Tuning an antibody against a DUF2922 domain-containing protein

The starting design is an antibody Fv that sits across a helix, strands and neighbouring loops of its target, a DUF2922 domain-containing protein from Dethiosulfovibrio. Every structure and binding effect here comes from computation rather than measurement.

Target sequence: MKTVKMTFGRSDGTKKSISLKHAKETLTETEVRTAMQSVIDNGAVLPAVTTIVEAELIDRTVEEIITQ

Starting design: VH: QVQLQESGPGLVKPSETLSLTCTVSGGSITNFVDYWGWIRQPPGKGLEWIGSIDYSGTTYYNPSLKSRVTISVDTSKNQFSLKMNSMTAADTAVYYCARLVLLFEDSDEGFYTYMFAYWGQGTLVTVSS VL: QSALTQPPSVSGAPGQRVAISCTGSSANIGAGYSVHWYQQLPRTAPKLLIYGGSERASGVPDRFSGSQSGTSASLVITGLQPEDEADYFCQSQDSNSRAEVFGTGTKVTVL

Modelled complex:
Amino acid sequence: MKTVKMTFGRSDGTKKSISLKHAKETLTETEVRTAMQSVIDNGAVLPAVTTIVEAELIDRTVEEIITQ
Amino acid sequence: QVQLQESGPGLVKPSETLSLTCTVSGGSITNFVDYWGWIRQPPGKGLEWIGSIDYSGTTYYNPSLKSRVTISVDTSKNQFSLKMNSMTAADTAVYYCARLVLLFEDSDEGFYTYMFAYWGQGTLVTVSS
Amino acid sequence: QSALTQPPSVSGAPGQRVAISCTGSSANIGAGYSVHWYQQLPRTAPKLLIYGGSERASGVPDRFSGSQSGTSASLVITGLQPEDEADYFCQSQDSNSRAEVFGTGTKVTVL
Repeated sequence: MKTVKMTFGRSDGTKKSISLKHAKETLTETEVRTAMQSVIDNGAVLPAVTTIVEAELIDRTVEEIITQ
Repeated sequence: QVQLQESGPGLVKPSETLSLTCTVSGGSITNFVDYWGWIRQPPGKGLEWIGSIDYSGTTYYNPSLKSRVTISVDTSKNQFSLKMNSMTAADTAVYYCARLVLLFEDSDEGFYTYMFAYWGQGTLVTVSS
Repeated sequence: QSALTQPPSVSGAPGQRVAISCTGSSANIGAGYSVHWYQQLPRTAPKLLIYGGSERASGVPDRFSGSQSGTSASLVITGLQPEDEADYFCQSQDSNSRAEVFGTGTKVTVL
């Protein structure tokens, strides 16, 4: 299970991150920028965000060193 | 500029399956922050959410309808679809497709609310023998 | 709860103030889910009016305002205009079923 973490900037200089679970293995920069811009344009983060700062695709794996 | 248009039959016989398609233009159905939904409104009555789907195929259904509803996405056609089995006269309604936008507030506990930000024009489906 | 409760109708003269209540429960509004509002003009699709409890959608005049507290929400229209005659629906999410839940709808009549 991968998580896409998107970080936005506000006009006052603060930042806000939102994270979504993502079913597909990869995301392109174009796909991520398009999604983040639509979040800004739709006012989908409150208080409002105005800029794209960064995004990360996070994959968590677990190695069980001791079993049973 | 995103626009949605419902298409499908306006008349369905009792017990048959309704099949509707929503064509999305002016934007891509593969935007992973957006969800796509179906809502219906019986004549002179209120709105009822039927279900929603994301671009990956994860679906969410109204529990009262879940047993007879299927929502699917066709990314190559920029479309999503509704199938509803076993139609009765009580299912006569205007059917809307919509773009749902997930709202994030400063509460980071994962309480997501969906707003129906963009609606199609709606299509009347009459169930009549 | 299968629907949020709204008064069936409210009315007012041009320039007056009307308020529309939206009553939910601890399973939806009271669980912290924000309320969104939709305006449905005659023979048209609904359109988003207020979201996140109090934010106006793009192009919505400031005479529309929303608030929520506890298990309820309210939509207020000040300076009522003839074009405000429409059906208004609130909407939230149910924490038990994860379903989207609409209000029963309120018809606003401009006298």

Antibody residues are marked HC (heavy chain) or LC (light chain) and numbered sequentially along each chain; unmarked residues are the target's. In CDR-H1, HC Phe32 and HC Val33 cover a hydrophobic patch between helix and strands. In CDR-H3, HC Phe104 and HC Asp106 form backbone hydrogen bonds with the target loop carrying Ala44 and Leu46, which LC Tyr51 and LC Glu55 also touch.

Q: HC Asn31 rests on Ala35 and hydrogen-bonds to Ser38, while HC Asp34 has no steady target contact. Should HC N31L and HC D34N go into the affinity-maturation round?

A: No; predicted binding falls sharply, and no reliable pose emerges. Leucine cannot make the side-chain bond to Ser38, a plausible cost, though either mutation could be responsible.

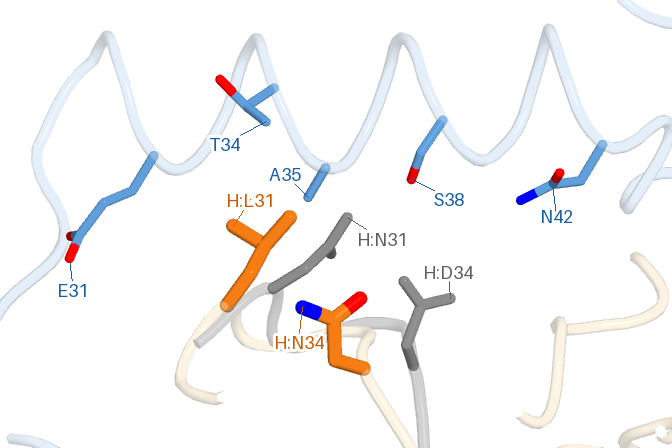
HC N31L and HC D34N are overlaid on the parent pose near Ala35 and Ser38, with old side chains gray, new ones orange and target residues blue. Each close-up shows one of several predicted models, with close polar atoms joined by dashes; the text counts only contacts that most of the models share.

Q: HC Glu105 lies against Leu46; HC Asp54 and HC Thr113 make no lasting contact. How does a candidate with HC D54Y, HC E105P and HC T113S stack up against the parent sequence?

A: Ahead in predicted binding, so all three are carried forward. HC Pro105 only grazes Lys16 and Leu46, and the other two stay unengaged. HC Tyr55 loses its hydrogen bond to His22, and HC Asp106 its salt bridge to Arg10. Contacts do not explain the gain; proline may stiffen CDR-H3 in a useful shape.

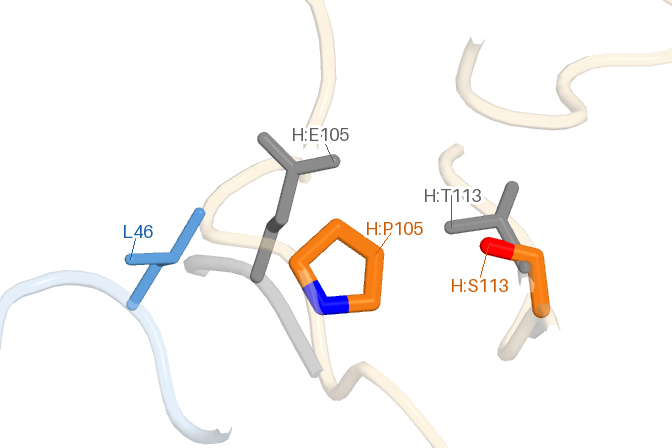
HC E105P and HC T113S are shown with target Leu46.

Q: HC Tyr54 has no steady partner, and HC Pro105 brushes Lys16 and Leu46. Do HC Y54L and HC P105D impair binding?

A: Yes, severely in the model, which finds no dependable pose. Losing proline's rigidity or tyrosine's ring may matter, but the two cannot be separated.

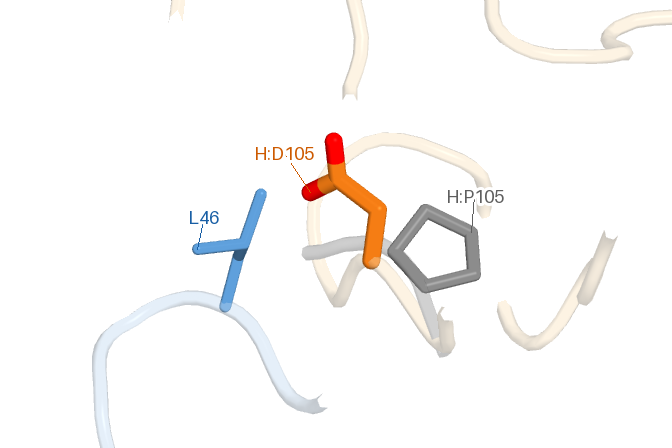
HC P105D is shown with target Leu46.

Q: Neither HC Ser56 nor LC Gly52 steadily touches the target. How do HC S56F and LC G52A rate as a modification?

A: Harmful to predicted binding. HC Phe56 reaches Lys24, LC Ala52 grazes Leu46, and HC Tyr112 gains a hydrogen bond to the Ser19 backbone. However, Leu46 loses its packing with HC Leu103 and its backbone bond to HC Phe104, and LC Tyr51 stops packing against Gly43. Loosening this loop probably outweighs the additions.

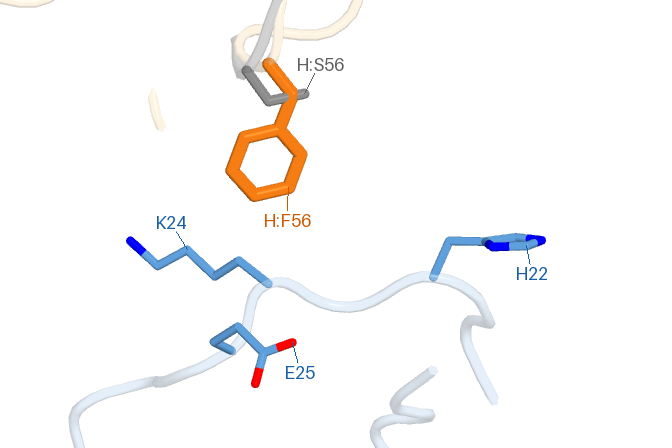
HC S56F is shown with target His22, Lys24 and Glu25.

Q: HC Val33 nestles among Leu20, Ala35 and Val39, and HC Leu103 covers Ala44 and Leu46. After HC V33Q and HC L103S, does the antibody bind more or less avidly?

A: Far less avidly, by prediction, with no convincing pose. Both mutations put polar groups against nonpolar surfaces, which likely makes burial costly.

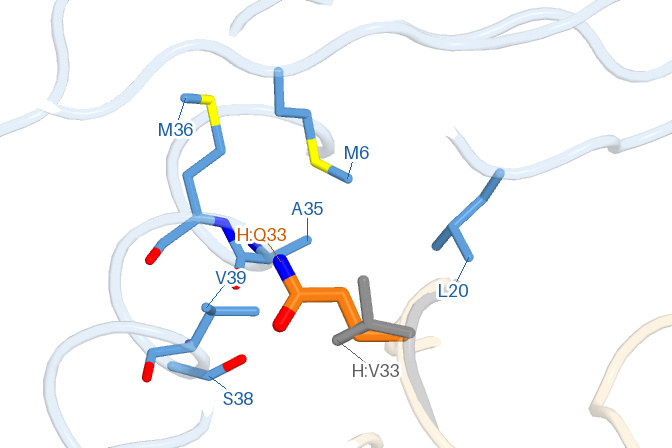
HC V33Q is overlaid on the parent pose near target Leu20, Ala35 and Val39.

Q: HC Tyr54 and HC Tyr55 currently lack steady contacts. Should HC Y54F with HC Y55R be avoided?

A: Yes; computed binding drops steeply and the pose is uncertain. The parent's contacts offer no explanation, though these tyrosines may help shape CDR-H2.

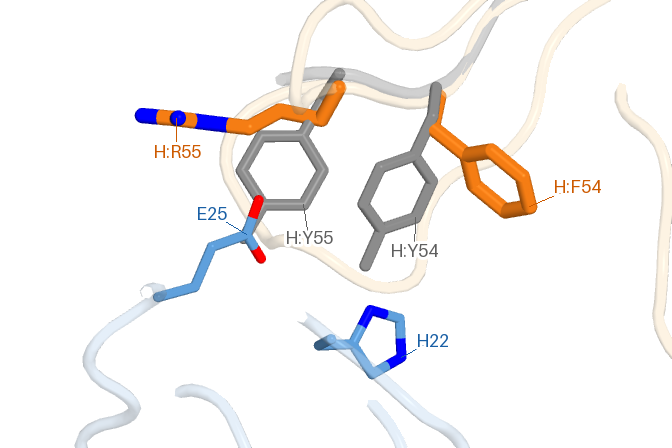
HC Y54F and HC Y55R are overlaid on the parent pose near target His22 and Glu25.

Q: HC Tyr112 leans on Leu20, while LC Gln93 has no lasting contact. Should HC Y112P and LC Q93K go into the maturation round?

A: Yes; they boost predicted binding and join the parent sequence. Neither new residue holds the target, but HC Val33 regains a contact with Met6 that it had at the start. Removing the bulky ring may let CDR-H1 settle closer, although the LC mutation could contribute too.

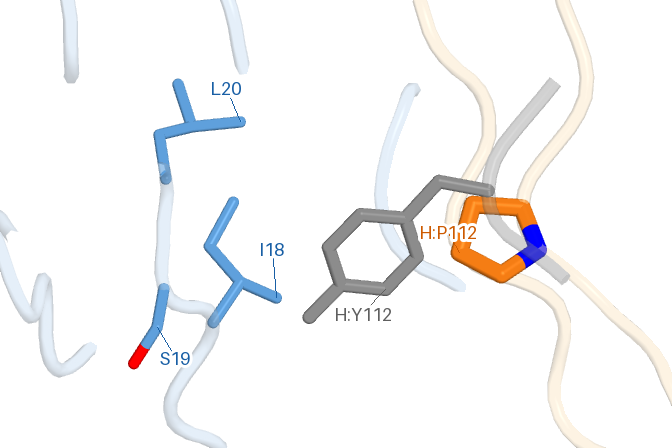
HC Y112P is shown with target Ile18, Ser19 and Leu20.

Q: HC Tyr35 skims Leu20, and HC Tyr54 skims His22. How does HC Y35F with HC Y54F compare with the parent sequence?

A: Behind it in modelled binding. Each ring loses its hydroxyl and its faint contact, suggesting that at least one hydroxyl is useful.

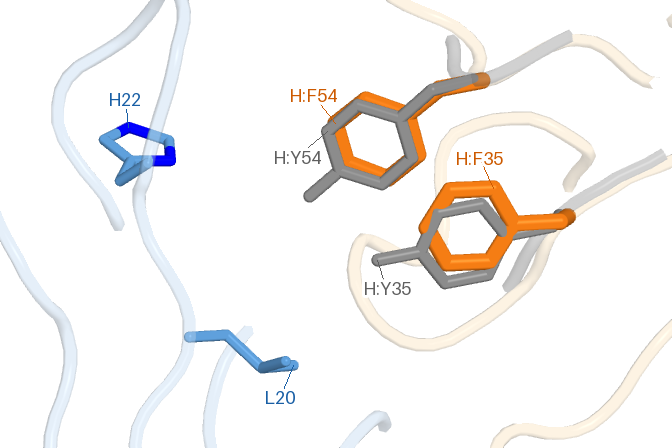
HC Y35F and HC Y54F are shown with target Leu20 and His22.

Q: HC Tyr35 still skims Leu20, and HC Arg99 lightly meets Ser38 and Asn42. Do HC Y35F and HC R99Q impair binding?

A: No, predicted binding improves, and both are kept. Neither new residue makes steady contact, but HC Tyr55 now lies against Ala23 and hydrogen-bonds to its backbone. HC Phe32 leaves Leu20, and HC Tyr118 loses its hydrogen bond to Asn42. Since the previous candidate shares HC Y35F, the difference lies in gaining HC Gln99, retaining HC Tyr54, or both. Removing a long, charged side chain beside the helix may ease the fit.

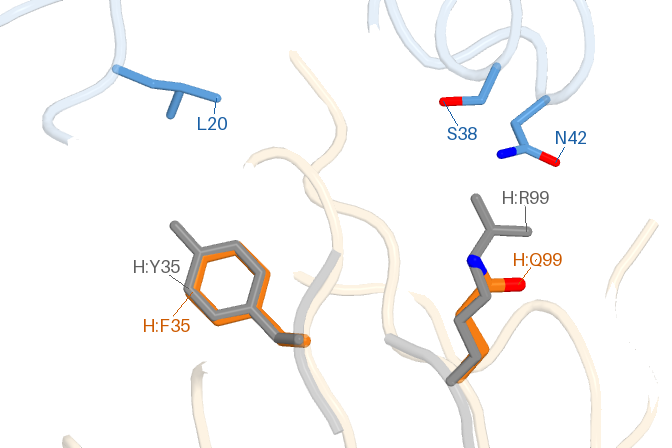
HC R99Q and HC Y35F are shown with target Leu20, Ser38 and Asn42.

Q: HC Val33 touches Met6, Leu20, Ala35 and Val39; HC Phe104 sits on Ile18, Leu20 and Val45; LC Glu55 meets Leu46. How do HC V33L, HC F104Y and LC E55S rate?

A: Very harmful, the model predicts. HC Leu33 keeps only Met6 and Ala35, HC Tyr104 retains its backbone bonds but loses Leu20, and LC Ser55 still meets Leu46. HC Tyr55 also releases Ala23. The hydrophobic patch may accommodate neither a longer branch nor an added hydroxyl well, though no mutation is isolated.

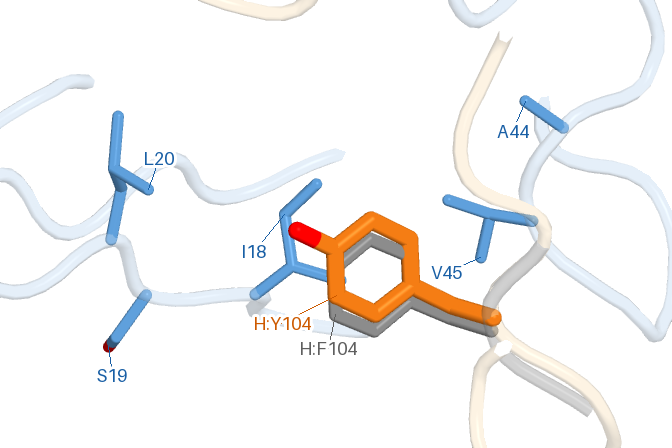
HC F104Y is shown with target Ile18, Leu20 and Val45.

Q: HC Phe32 spans Val4, Met6, Leu27, Val32 and Ala35, HC Val33 fills the adjoining patch, and HC Pro105 grazes Lys16 and Leu46. After HC F32L, HC V33T and HC P105Q, is binding more or less avid?

A: Much less avid, as computed. HC Leu32 misses Val4 and Met6, HC Thr33 trades Ala35 for a hydrogen bond to Ser38, and HC Gln105 rests on Leu46. HC Asp106 gains salt bridges to Arg10 and Lys16, but these polar additions apparently cannot repay the lost packing and perhaps lost rigidity.

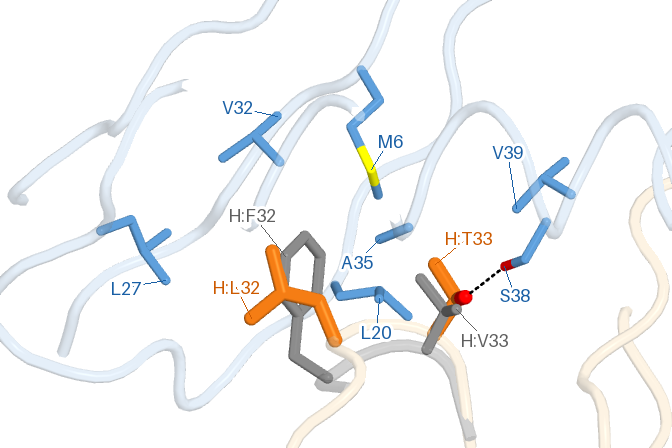
HC F32L and HC V33T are shown with target Met6, Leu27, Ala35 and Ser38.

Q: HC Thr30 just reaches Lys24, and HC Leu103 covers Ala44 and Leu46. Should HC T30S with HC L103G be avoided?

A: Yes; expected binding plunges, leaving no trustworthy pose. Glycine is the likelier cause, since it removes the hydrophobic side chain and makes the backbone more flexible.

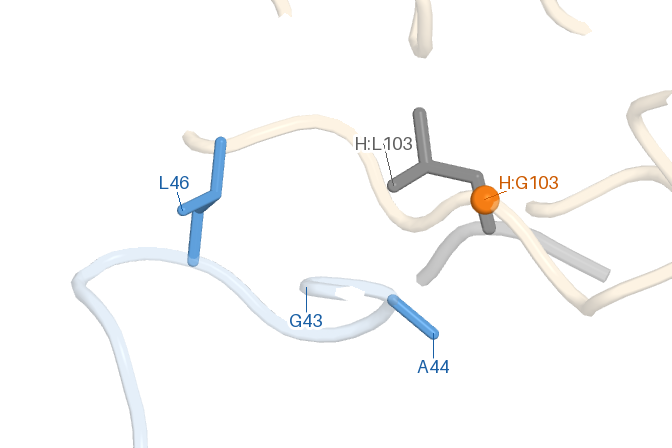
HC L103G is shown with target Gly43, Ala44 and Leu46.

Q: HC Tyr54 brushes Lys21 and His22, while HC Leu103 holds Ala44 and Leu46. Should HC Y54W and HC L103A go into the maturation round?

A: No; they greatly undermine predicted binding. HC Trp54 spreads over Lys21, His22 and Ala23, but HC Tyr55 loses its hydrogen bonds to the Ala23 and Lys24 backbone. HC Ala103 hardly reaches Ala44. Tryptophan may crowd out its neighbour, while alanine looks too short for Leu46.

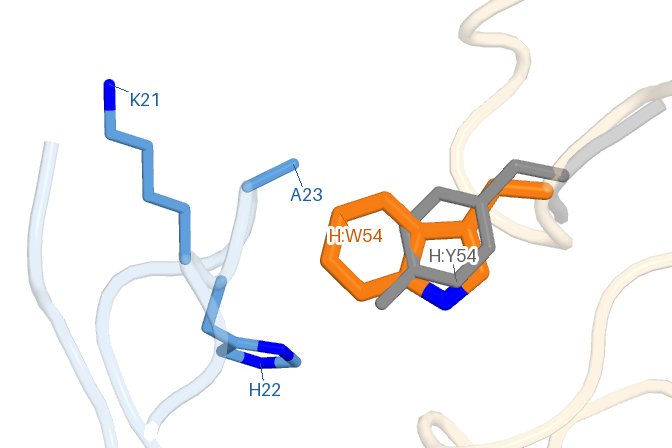
HC Y54W is shown with target Lys21, His22 and Ala23.

Q: HC Phe32 fills the patch around Val4 and Met6; HC Asp106 pairs with the Leu46 backbone and touches Pro47. How does HC F32Y with HC D106L stack up against the parent sequence?

A: Far behind in predicted binding, and the pose shifts. HC Tyr32 keeps only Leu27 and Ala35. HC Leu106 touches Leu46 and Pro47 without the backbone bond, and HC Phe104 loses Val45. A hydroxyl in a greasy pocket and broken backbone pairing are both plausible causes.

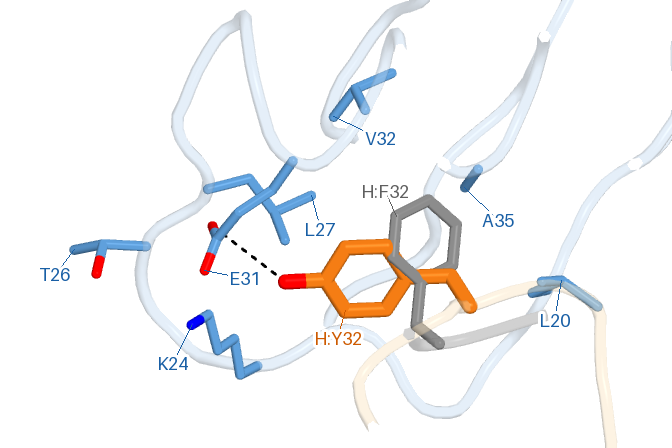
HC F32Y is shown with target Leu27, Val32 and Ala35.

Q: HC Tyr55 hydrogen-bonds to the Ala23 and Lys24 backbone. HC Phe104 sits on Ile18, Leu20 and Val45 and pairs with the Ala44 and Leu46 backbone. Do HC Y55W and HC F104L impair binding?

A: Yes, predicted binding is badly impaired, with no settled pose. Tryptophan lacks tyrosine's hydroxyl, and leucine may underfill the phenyl ring's site; either could explain the loss.

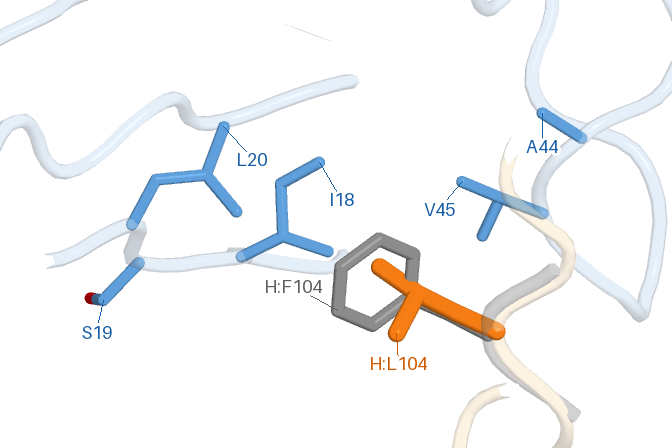
HC F104L is shown with target Ile18, Leu20 and Val45.

The best design overall carries HC Y35F, HC D54Y, HC R99Q, HC E105P, HC Y112P, HC T113S and LC Q93K. It is predicted to bind far better than the start, with a confidently modelled interface.

Final design: VH: QVQLQESGPGLVKPSETLSLTCTVSGGSITNFVDFWGWIRQPPGKGLEWIGSIYYSGTTYYNPSLKSRVTISVDTSKNQFSLKMNSMTAADTAVYYCAQLVLLFPDSDEGFPSYMFAYWGQGTLVTVSS VL: QSALTQPPSVSGAPGQRVAISCTGSSANIGAGYSVHWYQQLPRTAPKLLIYGGSERASGVPDRFSGSQSGTSASLVITGLQPEDEADYFCQSKDSNSRAEVFGTGTKVTVL

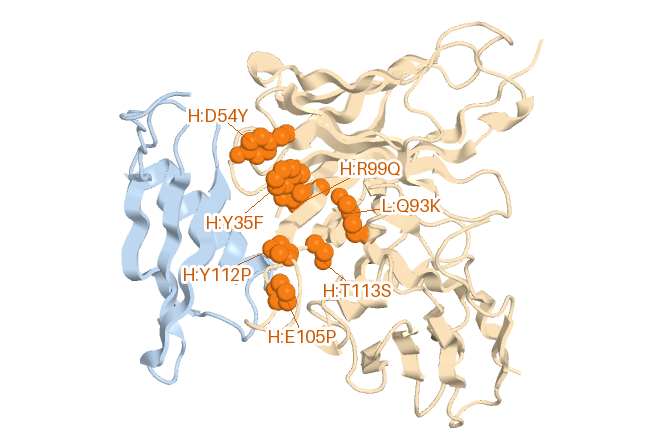
The final complex shows the target in pale blue and the antibody in pale orange, with mutated side chains as orange spheres.

For this target, the predictions favor closely fitted hydrophobic anchors: phenylalanine at HC 32 and a compact valine at HC 33 between helix and strands, leucine at HC 103 over Ala44 and Leu46, and phenylalanine at HC 104 against Ile18, Leu20 and Val45. They also favor backbone pairing from HC 104 and HC 106 to the Ala44 and Leu46 loop, flanked by LC Tyr51 and LC Glu55, and hydrogen bonds from HC Asn31 to Ser38 and from HC Tyr55 to the Ala23 and Lys24 backbone.

The predicted gains come from grouped mutations at positions around these anchors, including prolines in CDR-H3, so individual credit remains uncertain. The predictions argue against shrinking or enlarging the hydrophobic anchors, making them more polar, or trading their packing and backbone bonds for extra salt bridges or bulky contacts at the rim.